Client: The target belongs to the glyoxalase/bleomycin resistance protein/dioxygenase family. What chemical problem does its site pose?

Consultant: A binder has to satisfy the backbone hydrogen-bonding groups of an exposed strand edge while covering the neighboring helix and loops, where nonpolar patches lie among charged side chains.

Client: Here is the target: MTIPAIASAQLRIARPTDRLDEVVAFYVTAVGFVELGRFTDHDGFDGVMVGHPAASYHLEFTHAHGHRAGDAPSMDNLLVFYLPDKSDWNAAIQRFESADIKPVQSFNPYWDVNGKTYEDPDGYRIVIQHAAWVA

And the starting minibinder, of 68 residues: MSELKLEKIEPVDANGKKYDIIHLYTTNSKGKKVPLAVAIPRDSPYKFKITAIVDGKVKTYEQKLDKQ

The predicted pose of the binder on its target:
Amino acid sequence: MTIPAIASAQLRIARPTDRLDEVVAFYVTAVGFVELGRFTDHDGFDGVMVGHPAASYHLEFTHAHGHRAGDAPSMDNLLVFYLPDKSDWNAAIQRFESADIKPVQSFNPYWDVNGKTYEDPDGYRIVIQHAAWVA
Amino acid sequence: MSELKLEKIEPVDANGKKYDIIHLYTTNSKGKKVPLAVAIPRDSPYKFKITAIVDGKVKTYEQKLDKQ
Repeated sequence: MTIPAIASAQLRIARPTDRLDEVVAFYVTAVGFVELGRFTDHDGFDGVMVGHPAASYHLEFTHAHGHRAGDAPSMDNLLVFYLPDKSDWNAAIQRFESADIKPVQSFNPYWDVNGKTYEDPDGYRIVIQHAAWVA
Repeated sequence: MSELKLEKIEPVDANGKKYDIIHLYTTNSKGKKVPLAVAIPRDSPYKFKITAIVDGKVKTYEQKLDKQ
């Protein structure tokens, strides 16, 4: 069995933002990520990485000095987190509630059946899905 | 008056690197915990800046903890 190396690579999902502090606070406080590192004015960029040191993925948010990132281009730019265990799912929802962040109605109503959709400060959305993903 | 309280320090060894995840919290106006966490390399001082949402507002904290 041969699995291409790309399929097991550490994934970085990098996104520019005009609201670096707000976006990082959303993903740390509400989503529950750990801040992994930051840099200031590295060749004209500020940046923060969030995730978990043991995970195979993490997010990076950046701001290029003198540039605008803008808001999400649509209401259906998603990160979906599958949490099949009910107590894990409930704990994730409680973090948003404790941060006074209410869910939004999902653009695709499919995600409202077994999940809750939340919008970050830039208009990008995440879904906390109470299900296992089965290929 | 927004001090962060230490909840726990969680050692994590991942990908040949050693980290301490410092778990902190503050309390919002409704008495609920607002948790947050930062990963610090194990051989680095526990000195960091971290940002949270408290009562719908973004707050920034600077924290220094003694290692023990």

Consultant: All structures and binding effects discussed here are predicted rather than measured. Each mutant carries one edit to the binder and is compared with the parent, meaning the best design so far.

Client: Does Y19L do anything to binding at all?

Consultant: Yes, it is predicted to weaken it greatly. Y19 rests on target P53, whereas the mutant has no reliable placement on the target. Aromatic rings stack well on proline, and leucine may be a poor substitute.

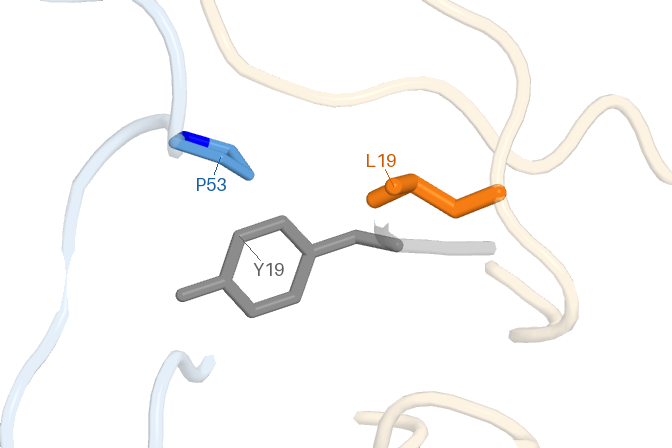
Y19L laid onto the parent's pose near target P53, with the old side chain gray, the new one orange and target residues blue. The close-ups each come from a single predicted structure, whose polar contacts are dashed; some don't hold up in repeat predictions, and the text doesn't count them.

Client: Should I53L be considered a downgrade from the parent?

Consultant: No, a predicted upgrade, and it becomes the parent. The backbone hydrogen bond to target T29 stays, while packing shifts from target A25 and F26 toward I101. Binder D55 also no longer lies near the like-charged target D100. Either change could help.

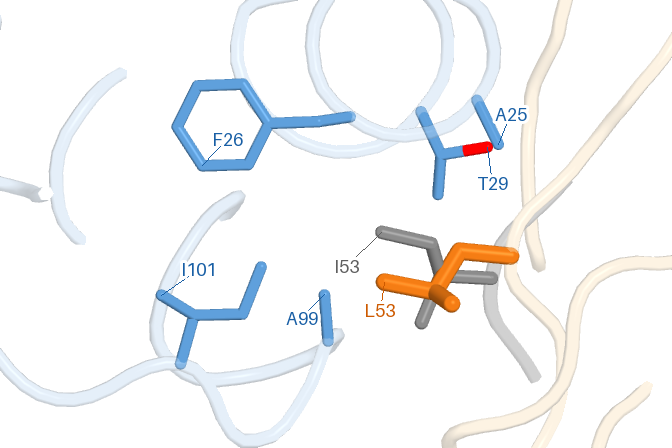
I53L with target A25, F26, T29, A99 and I101.

Client: How would A14E change the interaction with the target?

Consultant: It would weaken it sharply, by prediction. Both residues touch target A54, so the contacts don't explain the loss. Perhaps a carboxylate is costly to shield from water against this nonpolar stretch of loop.

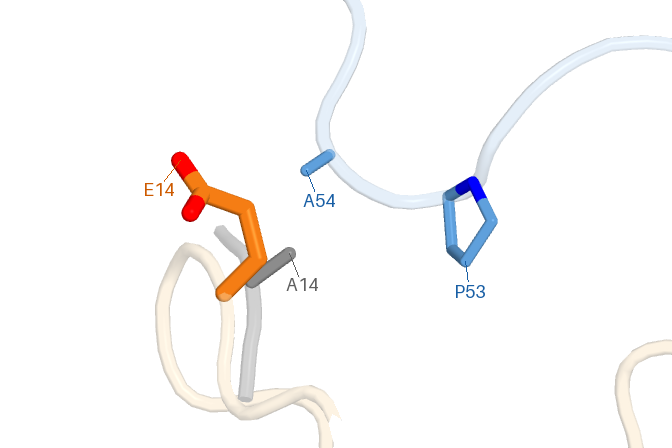
A14E beside target P53 and A54.

Client: Does T51S affect binding?

Consultant: Yes, it strengthens it in the model, and is carried forward. Threonine presses on target D21 and A25; serine only grazes them and V24. Binder K49 gains a backbone hydrogen bond to target R38, although binder K30 loses its salt bridge to target D100 and binder P35 eases off target R95. Dropping a methyl group may let the sheet settle differently.

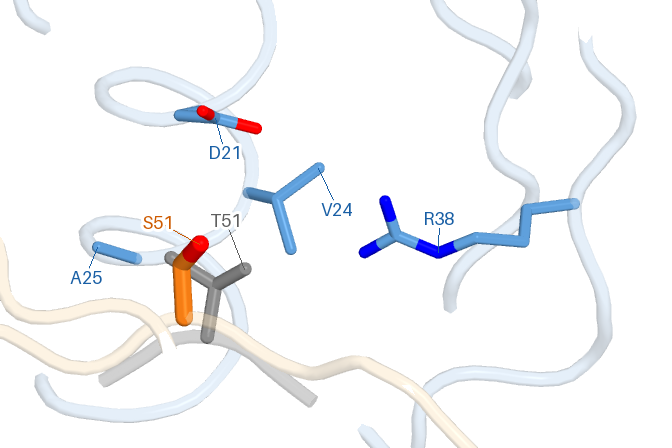
T51S with target D21, V24, A25 and R38.

Client: Is A39G a step down?

Consultant: Yes, a predicted downgrade. Glycine keeps the backbone pairing with target E35 but loses alanine's contacts with target L36 and P53. Binder A14 and V38 each lose a contact too. The methyl group probably provides useful packing, and glycine may also loosen the strand.

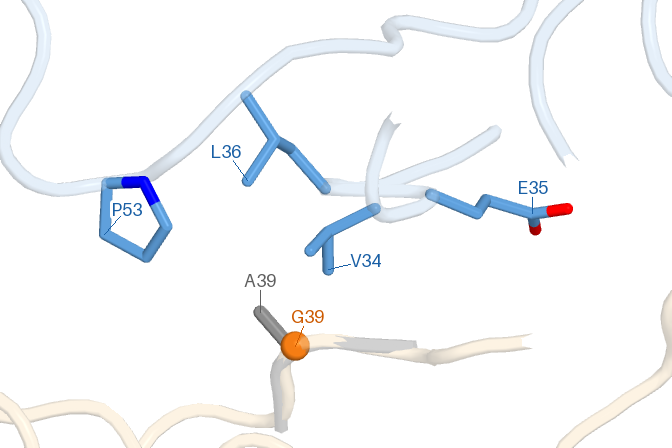
A39G with target V34, E35, L36 and P53.

Client: What would V58L do to the interaction?

Consultant: It is expected to weaken it. Valine meets D21, E22 and A25 on the target helix, while leucine misses A25. The shorter, beta-branched side chain seems to fit better, and generally suits strands.

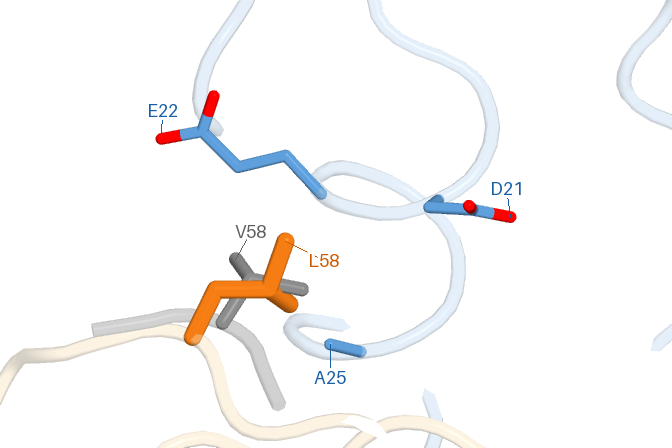
V58L against target D21, E22 and A25.

Client: Does A37L make any difference?

Consultant: Yes, predicted binding is much weaker. Like alanine, leucine touches target V34 and pairs with the backbone of target E35, but binder A14 loses touch with target P53. I suspect there is little room for bulk where the strands meet.

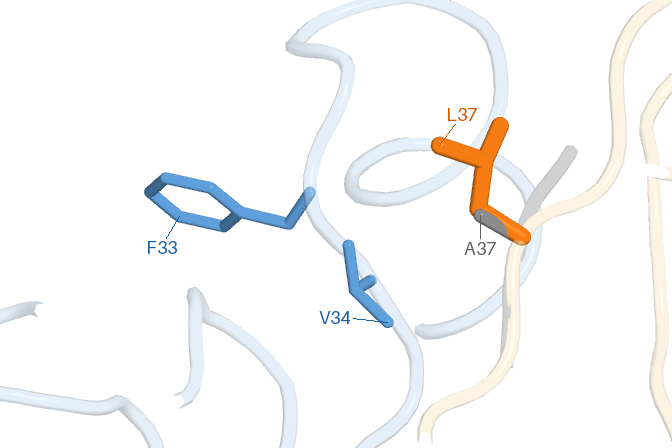
A37L beside target F33 and V34.

Client: Should K49W count as a downgrade?

Consultant: Yes, according to the model. Lysine's backbone hydrogen bond to target R38 disappears, and tryptophan merely brushes target E35 and R38. Binder K30 and P35 recover their earlier contacts, apparently without compensating. The large ring finds little to cover here.

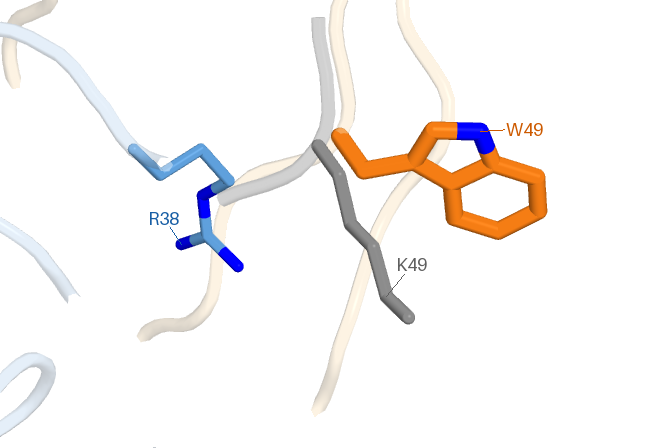
K49W near target R38.

Client: How would P35F change things?

Consultant: It is predicted to strengthen binding, so this is the new parent. Proline only skims target V28, T29 and R95; phenylalanine's backbone hydrogen-bonds to R95. Binder N28 bonds to the backbone of target S98, and binder V34 meets target T29, though the K49 bond to target R38 goes. The benefit may come from releasing proline's constraint on the strand rather than from the aromatic ring.

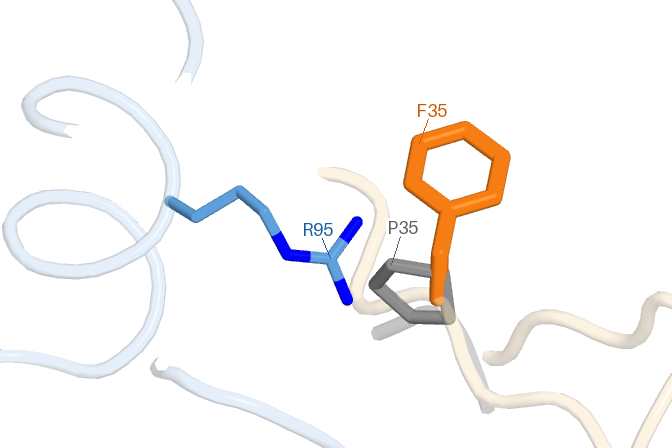
P35F near target R95.

Client: Does A37V do anything to binding?

Consultant: Yes, it weakens it severely in the prediction. The contacts with target V34 and E35 persist, but binder V34 leaves target T29, and binder F35 loses its bond to target R95. Even modest extra bulk seems to disturb the neighboring positions.

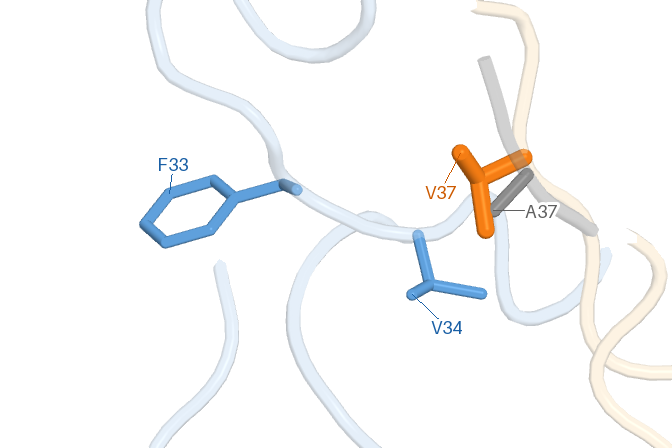
A37V beside target F33 and V34.

Client: Is T60K a downgrade?

Consultant: No, essentially a lateral move in the prediction, so the parent stays. Threonine hardly reaches target D21, while lysine lies against it and forms a salt bridge. Such pairs often gain little, because water already stabilizes the separate charges.

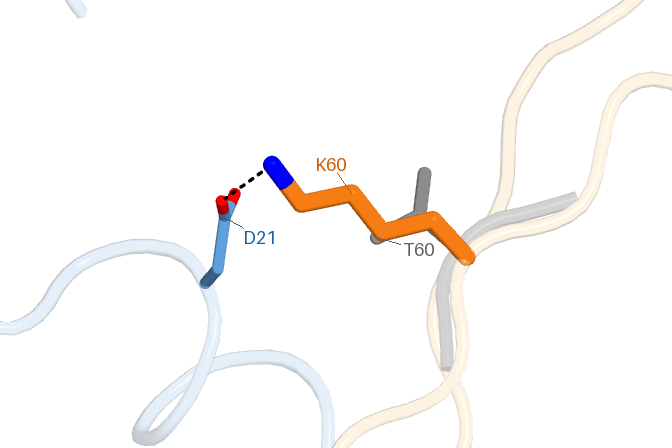
T60K near target D21.

Client: How would A37S alter the interaction?

Consultant: It would weaken it, the model says. Serine keeps alanine's contacts with target V34 and E35, so they offer no explanation. A hydroxyl may be unwelcome against valine. With the leucine and valine mutants, that suggests this position needs to be both small and nonpolar.

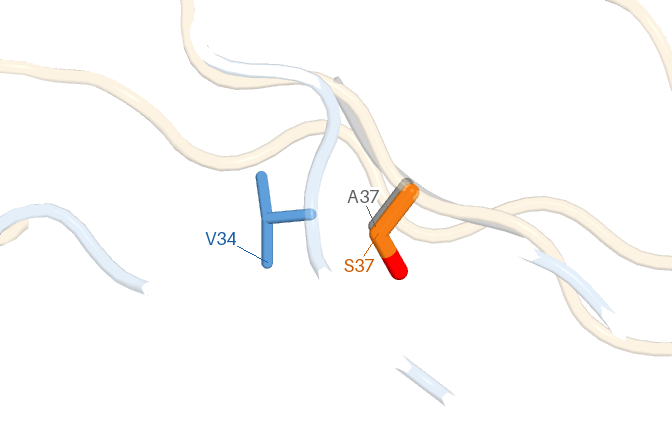
A37S beside target V34.

Client: Does D13E matter for binding?

Consultant: Not really, it's predicted to be neutral, and isn't kept. Neither residue makes lasting contact with the target, and the charge is unchanged.

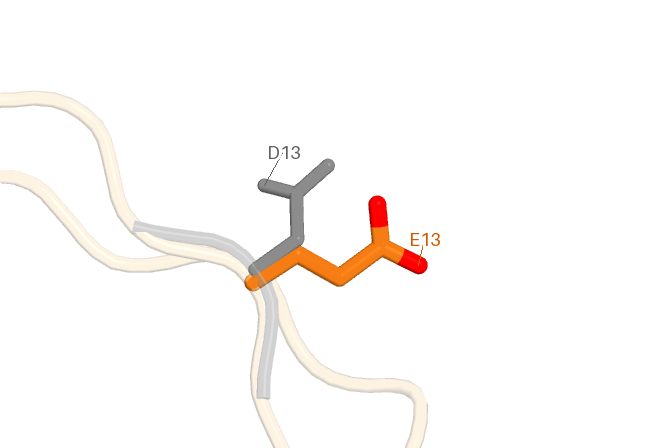
D13E, with no target residue close enough to draw.

Client: Should I regard L53N as a downgrade?

Consultant: Yes, a computed downgrade. Asparagine still touches target A25 and bonds to T29, and even adds a hydrogen bond to the A25 backbone. Binder N15 and L36 gain contacts as well. But the packing on target I101 is lost, and binder V58 leaves target D21. Nonpolar coverage appears more valuable here than another hydrogen bond.

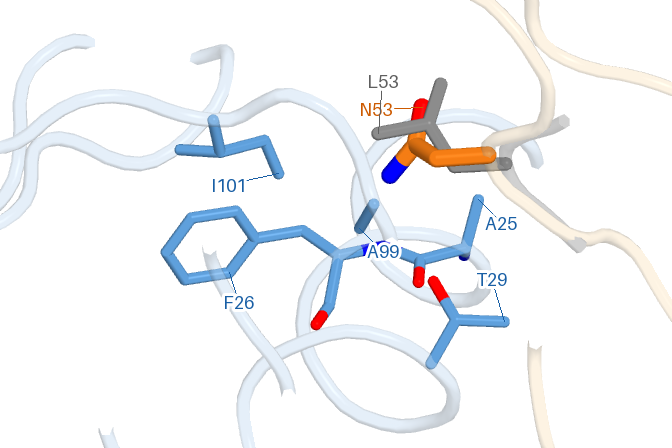
L53N with target A25, F26, T29, A99 and I101.

Client: How would I22L change the interaction?

Consultant: It likely wouldn't, going by the prediction, and the parent stands. Neither side chain steadily touches the target. Binder K49, I50 and S51 gain contacts while binder N28 and V34 lose theirs, possibly an even trade.

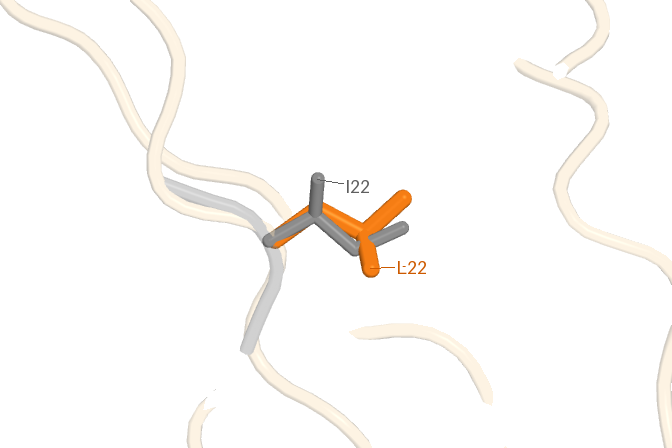
I22L, with no target residue near enough to show.

Client: Does A52L have any effect?

Consultant: Yes, modelled binding weakens. Leucine, like alanine, only grazes target A25 and T29, so its bulk adds no real packing. Binder K49 and I50 gain contacts, but binder N28, V34 and V38 lose theirs. The larger side chain may shift the sheet unfavorably.

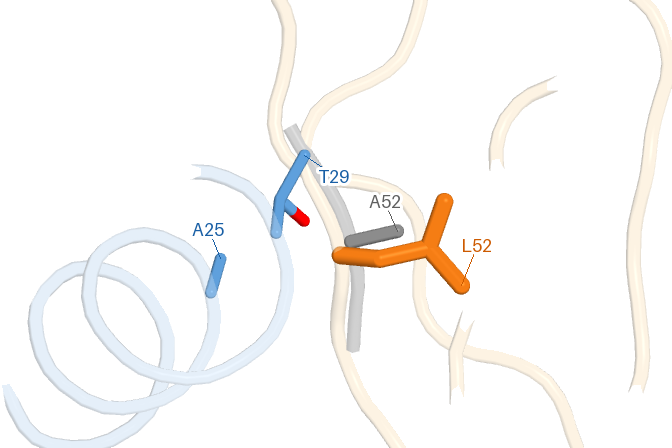
A52L near target A25 and T29.

Client: Is I21V a step down from the parent?

Consultant: No, it is predicted to be about level, and isn't adopted. Valine keeps isoleucine's contacts with target V34 and P53 but gives up H52. Binder V12 takes up contact with target P53 as binder A14 loses it. This patch seems to accept either branched side chain.

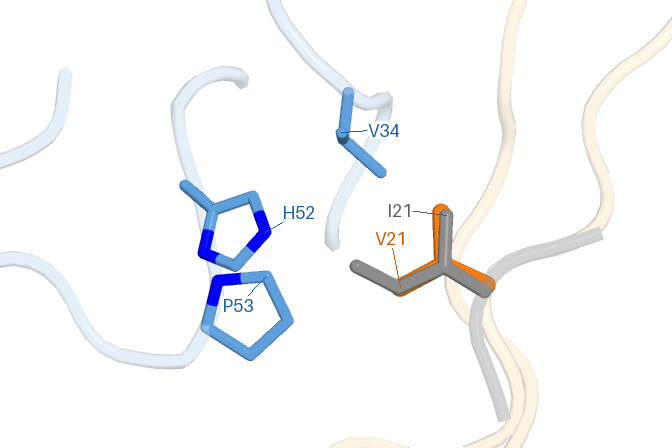
I21V against target V34, H52 and P53.

Client: What would N28F do to the interaction?

Consultant: It would weaken it greatly, by prediction. Asparagine hydrogen-bonds to the backbone of target S98, while the mutant yields no dependable bound arrangement. Phenylalanine's side chain cannot make that bond, but its bulk may matter too, since I22L loses the same bond without a net penalty.

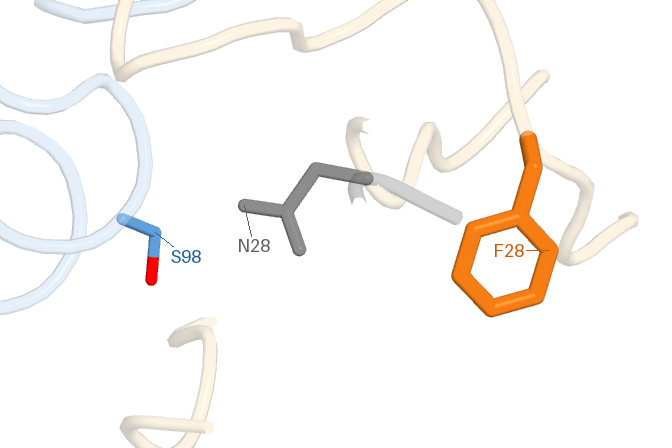
N28F laid onto the parent's pose near target S98.

Client: Which design comes out best overall?

Consultant: The one combining I53L, T51S and P35F. It is predicted to bind far better than the start, with a confidently modelled interface.

Its sequence is: MSELKLEKIEPVDANGKKYDIIHLYTTNSKGKKVFLAVAIPRDSPYKFKISALVDGKVKTYEQKLDKQ

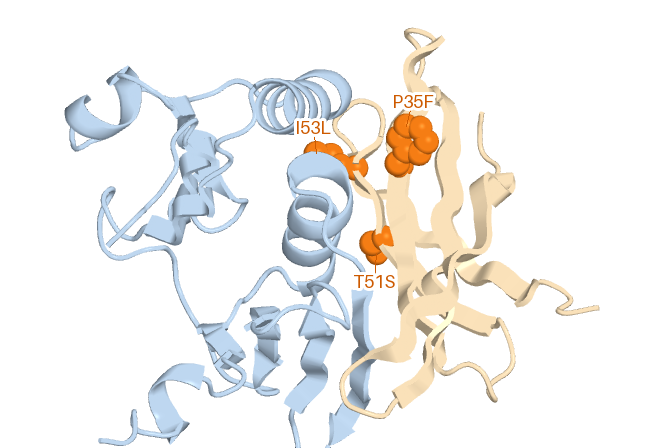
The final complex, with the target pale blue, the binder pale orange and the side chains that differ from the start as orange spheres.

Client: So what does this target want from a binder?

Consultant: The predictions favor a strand that pairs with the backbone of target E35 through binder positions 37 and 39, with alanine at both. Around the target's H52–A54 loop, they favor tyrosine at binder position 19, alanine at 14, and isoleucine or valine at 21.

Along the target helix, they favor leucine at binder position 53, reaching over to target I101, with valine at 58 and small residues at 51 and 52. Near target R95 and S98, they prefer phenylalanine to proline at binder position 35, and asparagine at 28.

They argue against bulk at binder positions 28, 37, 49 and 52, polar replacements at 14, 37 and 53, and glycine at 39. Close fit appears to matter more here than an added salt bridge or side-chain hydrogen bond.